# Side-chain changes in a minibinder against a Bacilli mobile element protein

The binder covers a surface of helices and loops on its target, a mobile element protein from Bacilli. Arginines and lysines are plentiful here, alongside an aromatic patch formed by a tyrosine and a phenylalanine.

Target sequence: MSTSSPIKNQEKLRELKNLWDKTSKKYVLIDFMLNTGLRVSDVLSTKVGTVLHGEYIGIEQKTNKPKRFQLNAGIQLIIRDYIIANDLQENDYLFPSNKNPEKPISRYQAFRIVQESGDLIGLKLSPHSLRKTFGYLHYKRTNDVSLLMKVFNHSSPAVTLSYIGLDEETMQNEIYNHYI

The 93-residue helical binder meets this surface mainly through its first two helices.

Starting sequence: MSEDDKDAIEDILFLFAFLIAAINKGASQKVYDKILDYLRSLEKEYPDIMRVLLKHFDEIKPLLKEFLKADGDDAAFDKVYALGIRKVAEARQ

In silico complex, binder last:
Amino acid sequence: MSTSSPIKNQEKLRELKNLWDKTSKKYVLIDFMLNTGLRVSDVLSTKVGTVLHGEYIGIEQKTNKPKRFQLNAGIQLIIRDYIIANDLQENDYLFPSNKNPEKPISRYQAFRIVQESGDLIGLKLSPHSLRKTFGYLHYKRTNDVSLLMKVFNHSSPAVTLSYIGLDEETMQNEIYNHYI
Amino acid sequence: MSEDDKDAIEDILFLFAFLIAAINKGASQKVYDKILDYLRSLEKEYPDIMRVLLKHFDEIKPLLKEFLKADGDDAAFDKVYALGIRKVAEARQ
């Protein structure tokens, strides 16, 4: 099993989403990654104010460009309950360090949370596995690669489809299941 | 260099750091074996990247030790990440 693969198995996704208390940092970190497709650095730099009003309104660290998109209703409720349960304020990091709350958790700590979660459900996971899982699930729901090309900064549909784990067999199954 | 390659480099370097930390703390064989299993999975998928990073491990290891001493500071990691990216890019020229 590859750590670069998206989670395609619905039972494993269900197990992952049931591992942690829904108001815990571990749960919300994973759920936020799965529901936004953001790079780990942008996830960790997120402040409560970035997401407070049902949108993500921030600056992408890699490009220093504005990034704005609507949060889905499910992740909005999760974030709200998490903020309340943890008494987080607008200028707090969404994922603060326990040792030093003026800083977010590190990429190393985020990697450990994702790895631990994978171990508990029998998968080898990394933050890029969750980013790919976002892309895979988005494509399965919409059949639209265009948004994902922008999210992942890919220059062609083929690069994006390969990145999110679509193979020739999966493409053939889509064609076979659609009688014209 | 693809996004997958960059992700793989990052993951391998974090796992190298986990391995160093596990050795330093005298972790159980079970913990050590799990880290190695992850590394073997990445080696199978990215054999050329793993080969380059192992070839330059003498340069990588001190930077990972500095990263661990800095309590996982992201700026410290960026130094070893930049080295890893550079070494893989050079090997492909």

Every structure and outcome described here is computed, and none rests on a binding measurement. Each round alters the parent, meaning the best design so far, and is judged against it.

## Round 1: Asp4Ser

Asp4, in binder helix 1, forms a salt bridge with target Lys132. The Asp4Ser variant is predicted to bind about as well as the parent, which is kept. Serine hydrogen-bonds to the same lysine, which may make up for the missing charge.

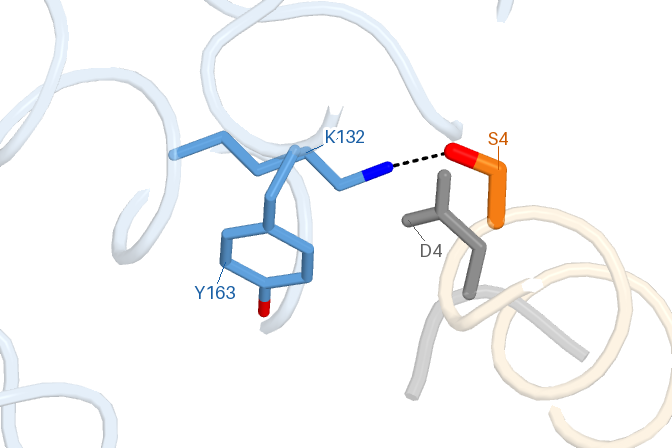
Asp4Ser near target Lys132 and Tyr163, with the old side chain gray, the new one orange and target residues blue. These views use one predicted model apiece and draw its polar contacts as dashes; the description keeps to bonds found in a majority of the models.

## Round 2: Asp11Lys and Ser41Met

Asp11, in helix 1, rests against target Phe111 and hydrogen-bonds to Ser126, while Ser41, in helix 2, touches target Lys124. Together the changes are expected to make binding far weaker, and both are dropped. No reliable binding arrangement emerges. Lysine may be unwelcome on this positive surface, but its effect cannot be separated from methionine's.

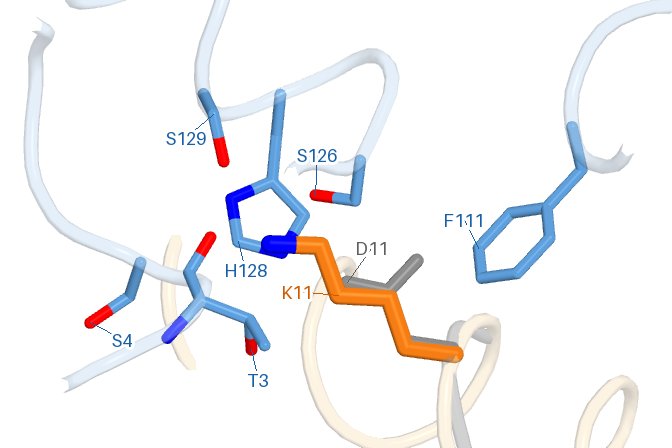
Asp11Lys, overlaid on the parent's pose, near target Phe111, Ser126 and His128.

## Round 3: Ser41Gln

Ser41, the neighbor of target Lys124, now changes alone. Ser41Gln is predicted to be neutral for affinity, so the parent stays. Glutamine keeps that contact, touches target Ser2 and hydrogen-bonds to the backbone of target Met1. Extra contacts need not help, perhaps because ordering a flexible side chain has a cost.

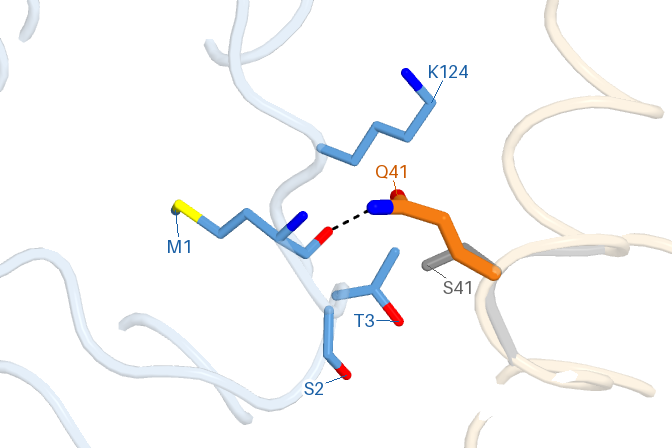
Ser41Gln beside target Met1, Ser2 and Lys124.

## Round 4: Glu3Pro and Glu10Phe

In helix 1, Glu3 pairs with target Arg39 and Lys62 and lies against Tyr163, whereas binder Glu10 only grazes target Arg107. Against the parent, modelled binding is far weaker, and the pair is discarded. The binder cannot be placed with confidence. Removing acids beside a basic surface is a plausible cause, though either change could be responsible.

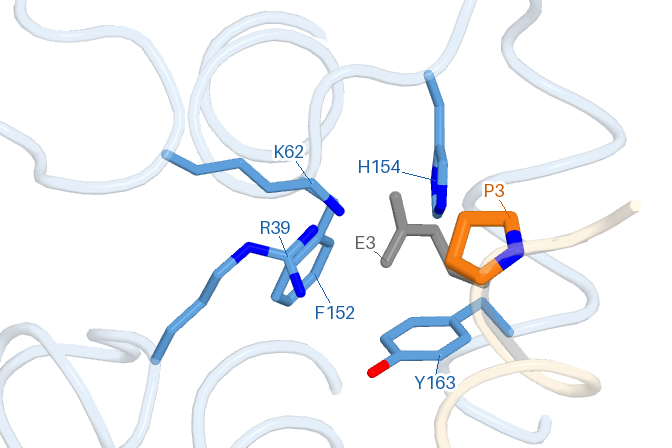
Glu3Pro, overlaid on the parent's pose, near target Arg39, Lys62 and Tyr163.

## Round 5: Asp11Val and Glu45Lys

Asp11 contacts target Phe111 and Ser126, and Glu45, in helix 2, hydrogen-bonds to target Ser2 and Ser4. Were the binder to take on both changes, the predicted result would be a large loss of binding, so the parent stands. The complex is too uncertain to inspect. Valine cannot reproduce aspartate's hydrogen bond, but this round does not isolate that effect.

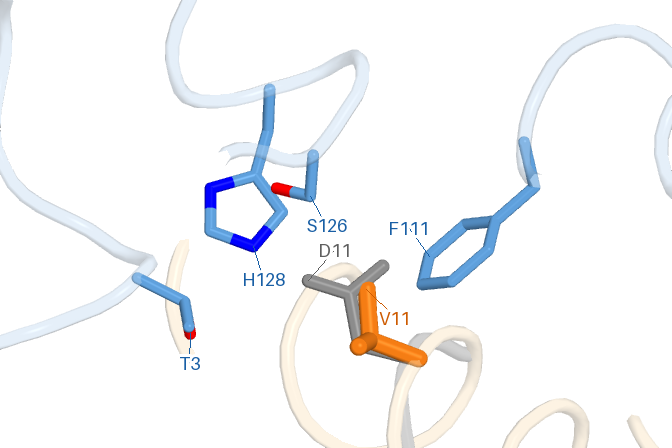
Asp11Val, overlaid on the parent's pose, near target Phe111, Ser126 and His128.

## Round 6: Glu3Asp

Glu3 reaches target Arg39, Lys62 and Tyr163. With Glu3Asp, computed affinity stays about where it was, and the parent is retained. The shorter acid keeps only the salt bridge to Arg39, suggesting that charge matters more here than reach.

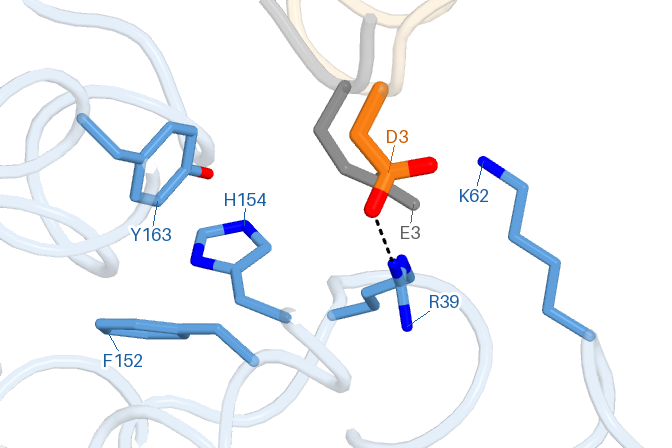
Glu3Asp near target Arg39, Lys62 and Tyr163.

## Round 7: Asp11Ala and Tyr38Met

Asp11 meets target Phe111 and Ser126. Tyr38, in binder helix 2, lies against target Thr3, Gln115 and Lys124 and hydrogen-bonds to Asp119. This variant is predicted to bind far worse and is set aside. It has no dependable pose. Both replacements remove hydrogen-bonding groups, and either loss could matter.

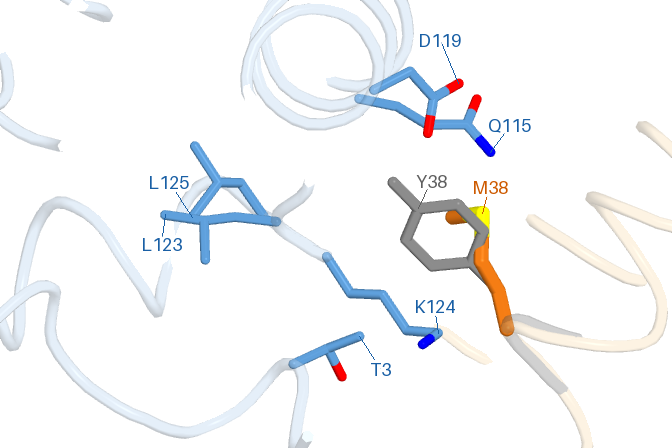
Tyr38Met, overlaid on the parent's pose, near target Thr3, Gln115, Asp119 and Lys124.

## Round 8: Glu3Ala and Asp7Thr

Glu3 bridges to target Arg39 and Lys62. A helical turn away, binder Asp7 touches target His128 and hydrogen-bonds to Tyr163. The changes are expected to render binding far weaker, and neither is kept.

Ala3 merely brushes target Lys62, and Thr7 retains only the His128 contact. Binder Asp4 and Asp11 also lose their respective bonds to target Lys132 and Ser126, so the pair seems to loosen the polar network along helix 1.

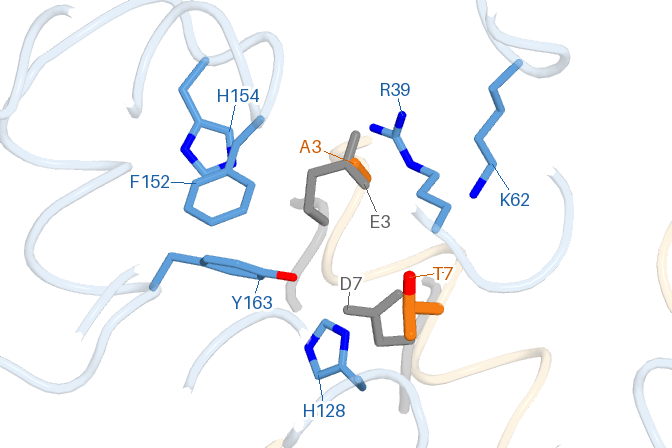
Glu3Ala and Asp7Thr near target Arg39, Lys62, His128 and Tyr163.

## Round 9: Tyr38Ile

Tyr38, seated among target Thr3, Gln115, Asp119 and Lys124, now changes alone. Tyr38Ile is predicted to reduce affinity sharply, leaving the parent in place. No trustworthy complex results. Like methionine, isoleucine lacks the flat ring and hydroxyl, so hydrophobicity alone appears insufficient here.

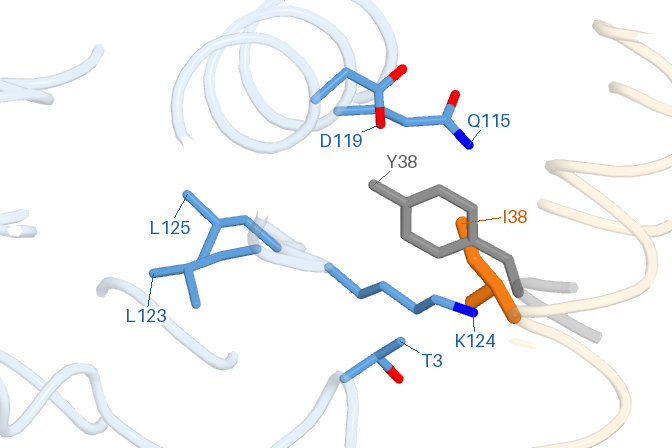
Tyr38Ile with target Thr3, Gln115, Asp119 and Lys124.

## Round 10: Asp78Ala

Asp78, in helix 4, forms a salt bridge with target Arg107. Compared with the parent, Asp78Ala gives weaker predicted binding and is dropped. Alanine makes no lasting contact, and binder Asp74 also loses its salt bridge to Arg107. The acids probably hold this arginine in place together.

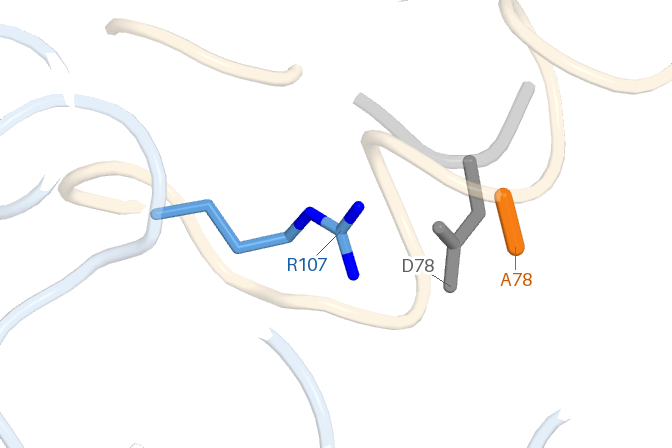
Asp78Ala beside target Arg107.

## Round 11: Lys6Glu

Lys6, in helix 1, lies close to target Lys62. Taking on Lys6Glu brings a large improvement in predicted binding, and the variant becomes the parent. Glu6 forms a salt bridge with Lys62, and turning repulsion into attraction is the likely source of the gain. Binder Glu3 also gains bonds to target Arg131 and Tyr163, while binder Ala17 meets target Tyr108.

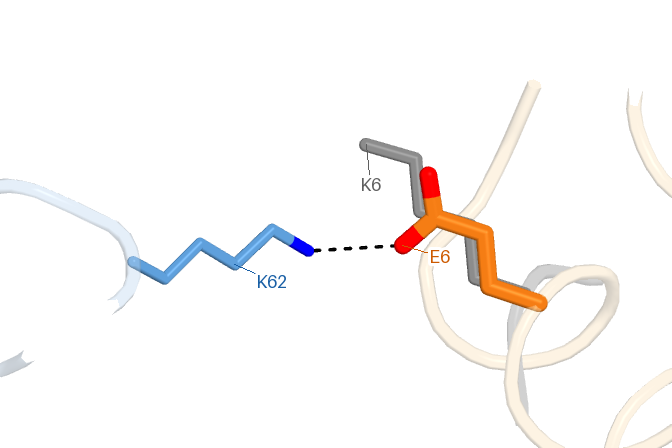
Lys6Glu beside target Lys62.

## Round 12: Glu3Tyr

In the new parent, Glu3 bridges to target Arg39 and Arg131 and hydrogen-bonds to His154 and Tyr163. With Glu3Tyr, computed affinity falls steeply, so glutamate stays. The ring lies against target Arg39, Lys62, Thr63 and Asn153, but this packing apparently cannot replace a negative charge, which the tolerated aspartate preserves.

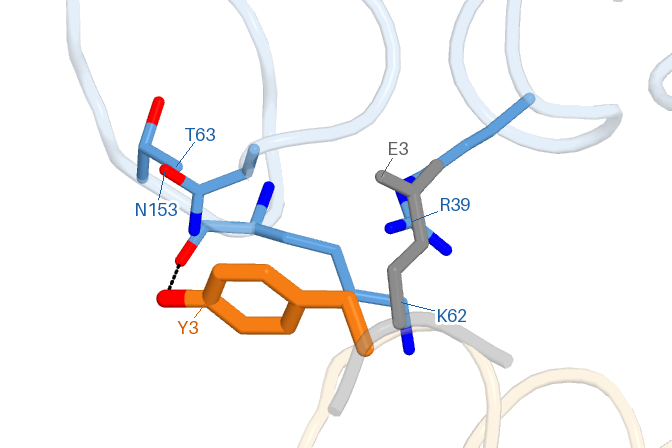
Glu3Tyr, with the parent overlaid on the new pose, near target Arg39, Lys62, Thr63 and Asn153.

## Round 13: Glu6Asp

Glu6 pairs with target Lys62. The Glu6Asp variant is predicted to bind worse and is not adopted. The salt bridge survives, although the backbone of binder Gly72 loses its hydrogen bond to target Ser106. The shorter acid may shift the binder's seating, but the local contacts do not explain the loss.

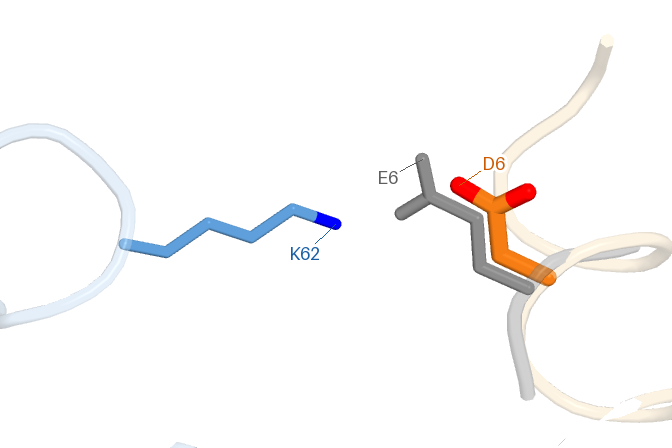
Glu6Asp beside target Lys62.

## Round 14: Lys34Tyr and Glu45Lys

In helix 2, Lys34 scarcely reaches target Asp119, and Glu45 hydrogen-bonds to target Ser2 and Ser4. The pair is expected to make binding stronger, and both changes pass into the parent.

Tyr34 lies against target Gln115 and Asp119 and hydrogen-bonds to Gln115, while Lys45 sits near the like charge of target Lys132. Elsewhere, binder Glu10 gains a hydrogen bond to target His128, and binder Phe18 loses contact with target Tyr108, Phe111 and Gln115. The tyrosine's contacts look favorable, but neither change is tested alone. Tolerance of Lys45 here does point toward Asp11Val as the problem in round 5.

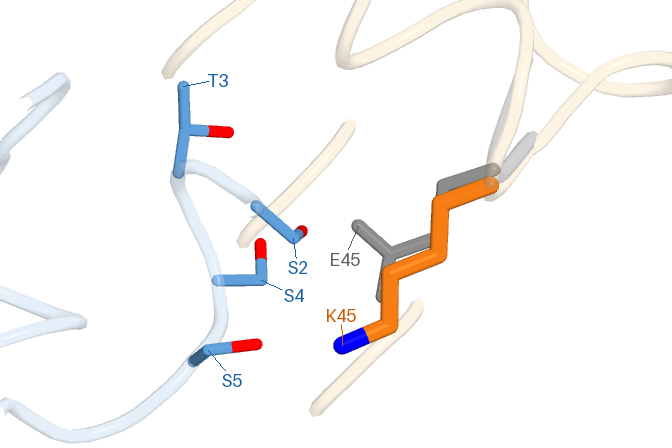
Glu45Lys near target Ser2, Thr3, Ser4 and Ser5.

## Round 15: Phe18Gln

Phe18, in helix 1, now touches only target Arg112. Phe18Gln is predicted to enhance affinity and is carried forward. Glutamine rests against target Tyr108 and hydrogen-bonds to Gln115, which loses its bond to binder Tyr34. An amide that both packs and bonds may suit this position better than an underused ring.

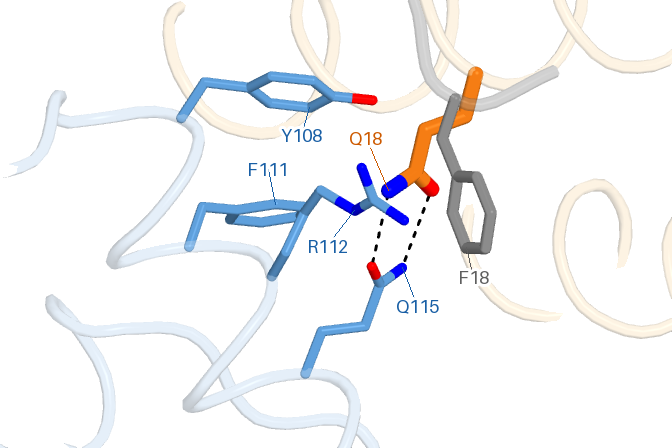
Phe18Gln among target Tyr108, Phe111, Arg112 and Gln115.

## The final design

The best design combines Lys6Glu, Phe18Gln, Lys34Tyr and Glu45Lys. It is predicted to bind far better than the starting design, and its interface is modelled with confidence.

Final sequence: MSEDDEDAIEDILFLFAQLIAAINKGASQKVYDYILDYLRSLEKKYPDIMRVLLKHFDEIKPLLKEFLKADGDDAAFDKVYALGIRKVAEARQ

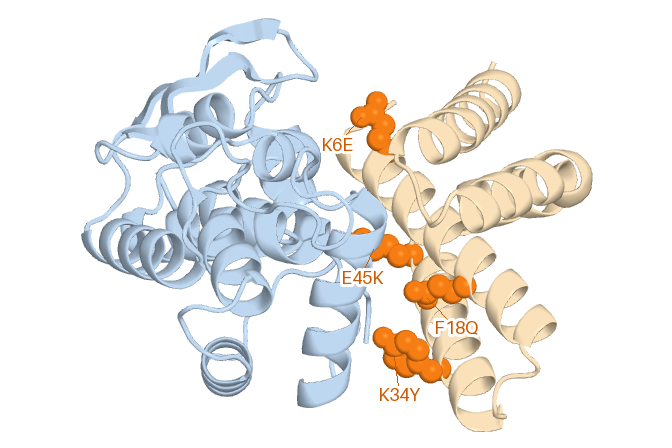
The final complex, with the target pale blue, the binder pale orange and side chains that differ from the start as orange spheres.

## What this target wants from a binder

The predictions favor an acidic face on helix 1. Position 3 needs a negative charge near target Arg39, and position 6 does best with glutamate opposite target Lys62. Asp7 and Asp11 seem worth keeping, although they are only ever changed alongside another residue. On helix 4, Asp74 and Asp78 hold target Arg107.

Binder Phe14, Leu15 and Phe67, none of them varied here, cover the aromatic patch at target Tyr108 and Phe111. Beside it, the predictions favor glutamine at binder position 18 and tyrosine at 38, with Tyr34 supported only in combination with Lys45. Positions 4 and 41 tolerate the polar substitutes tried.

The predictions argue against placing lysine opposite target Lys62, removing the acid at binder position 3 or 78, and exchanging Tyr38 for an aliphatic side chain. Overall, they favor matching the target's positive charges with acids of suitable reach while preserving the ring at position 38.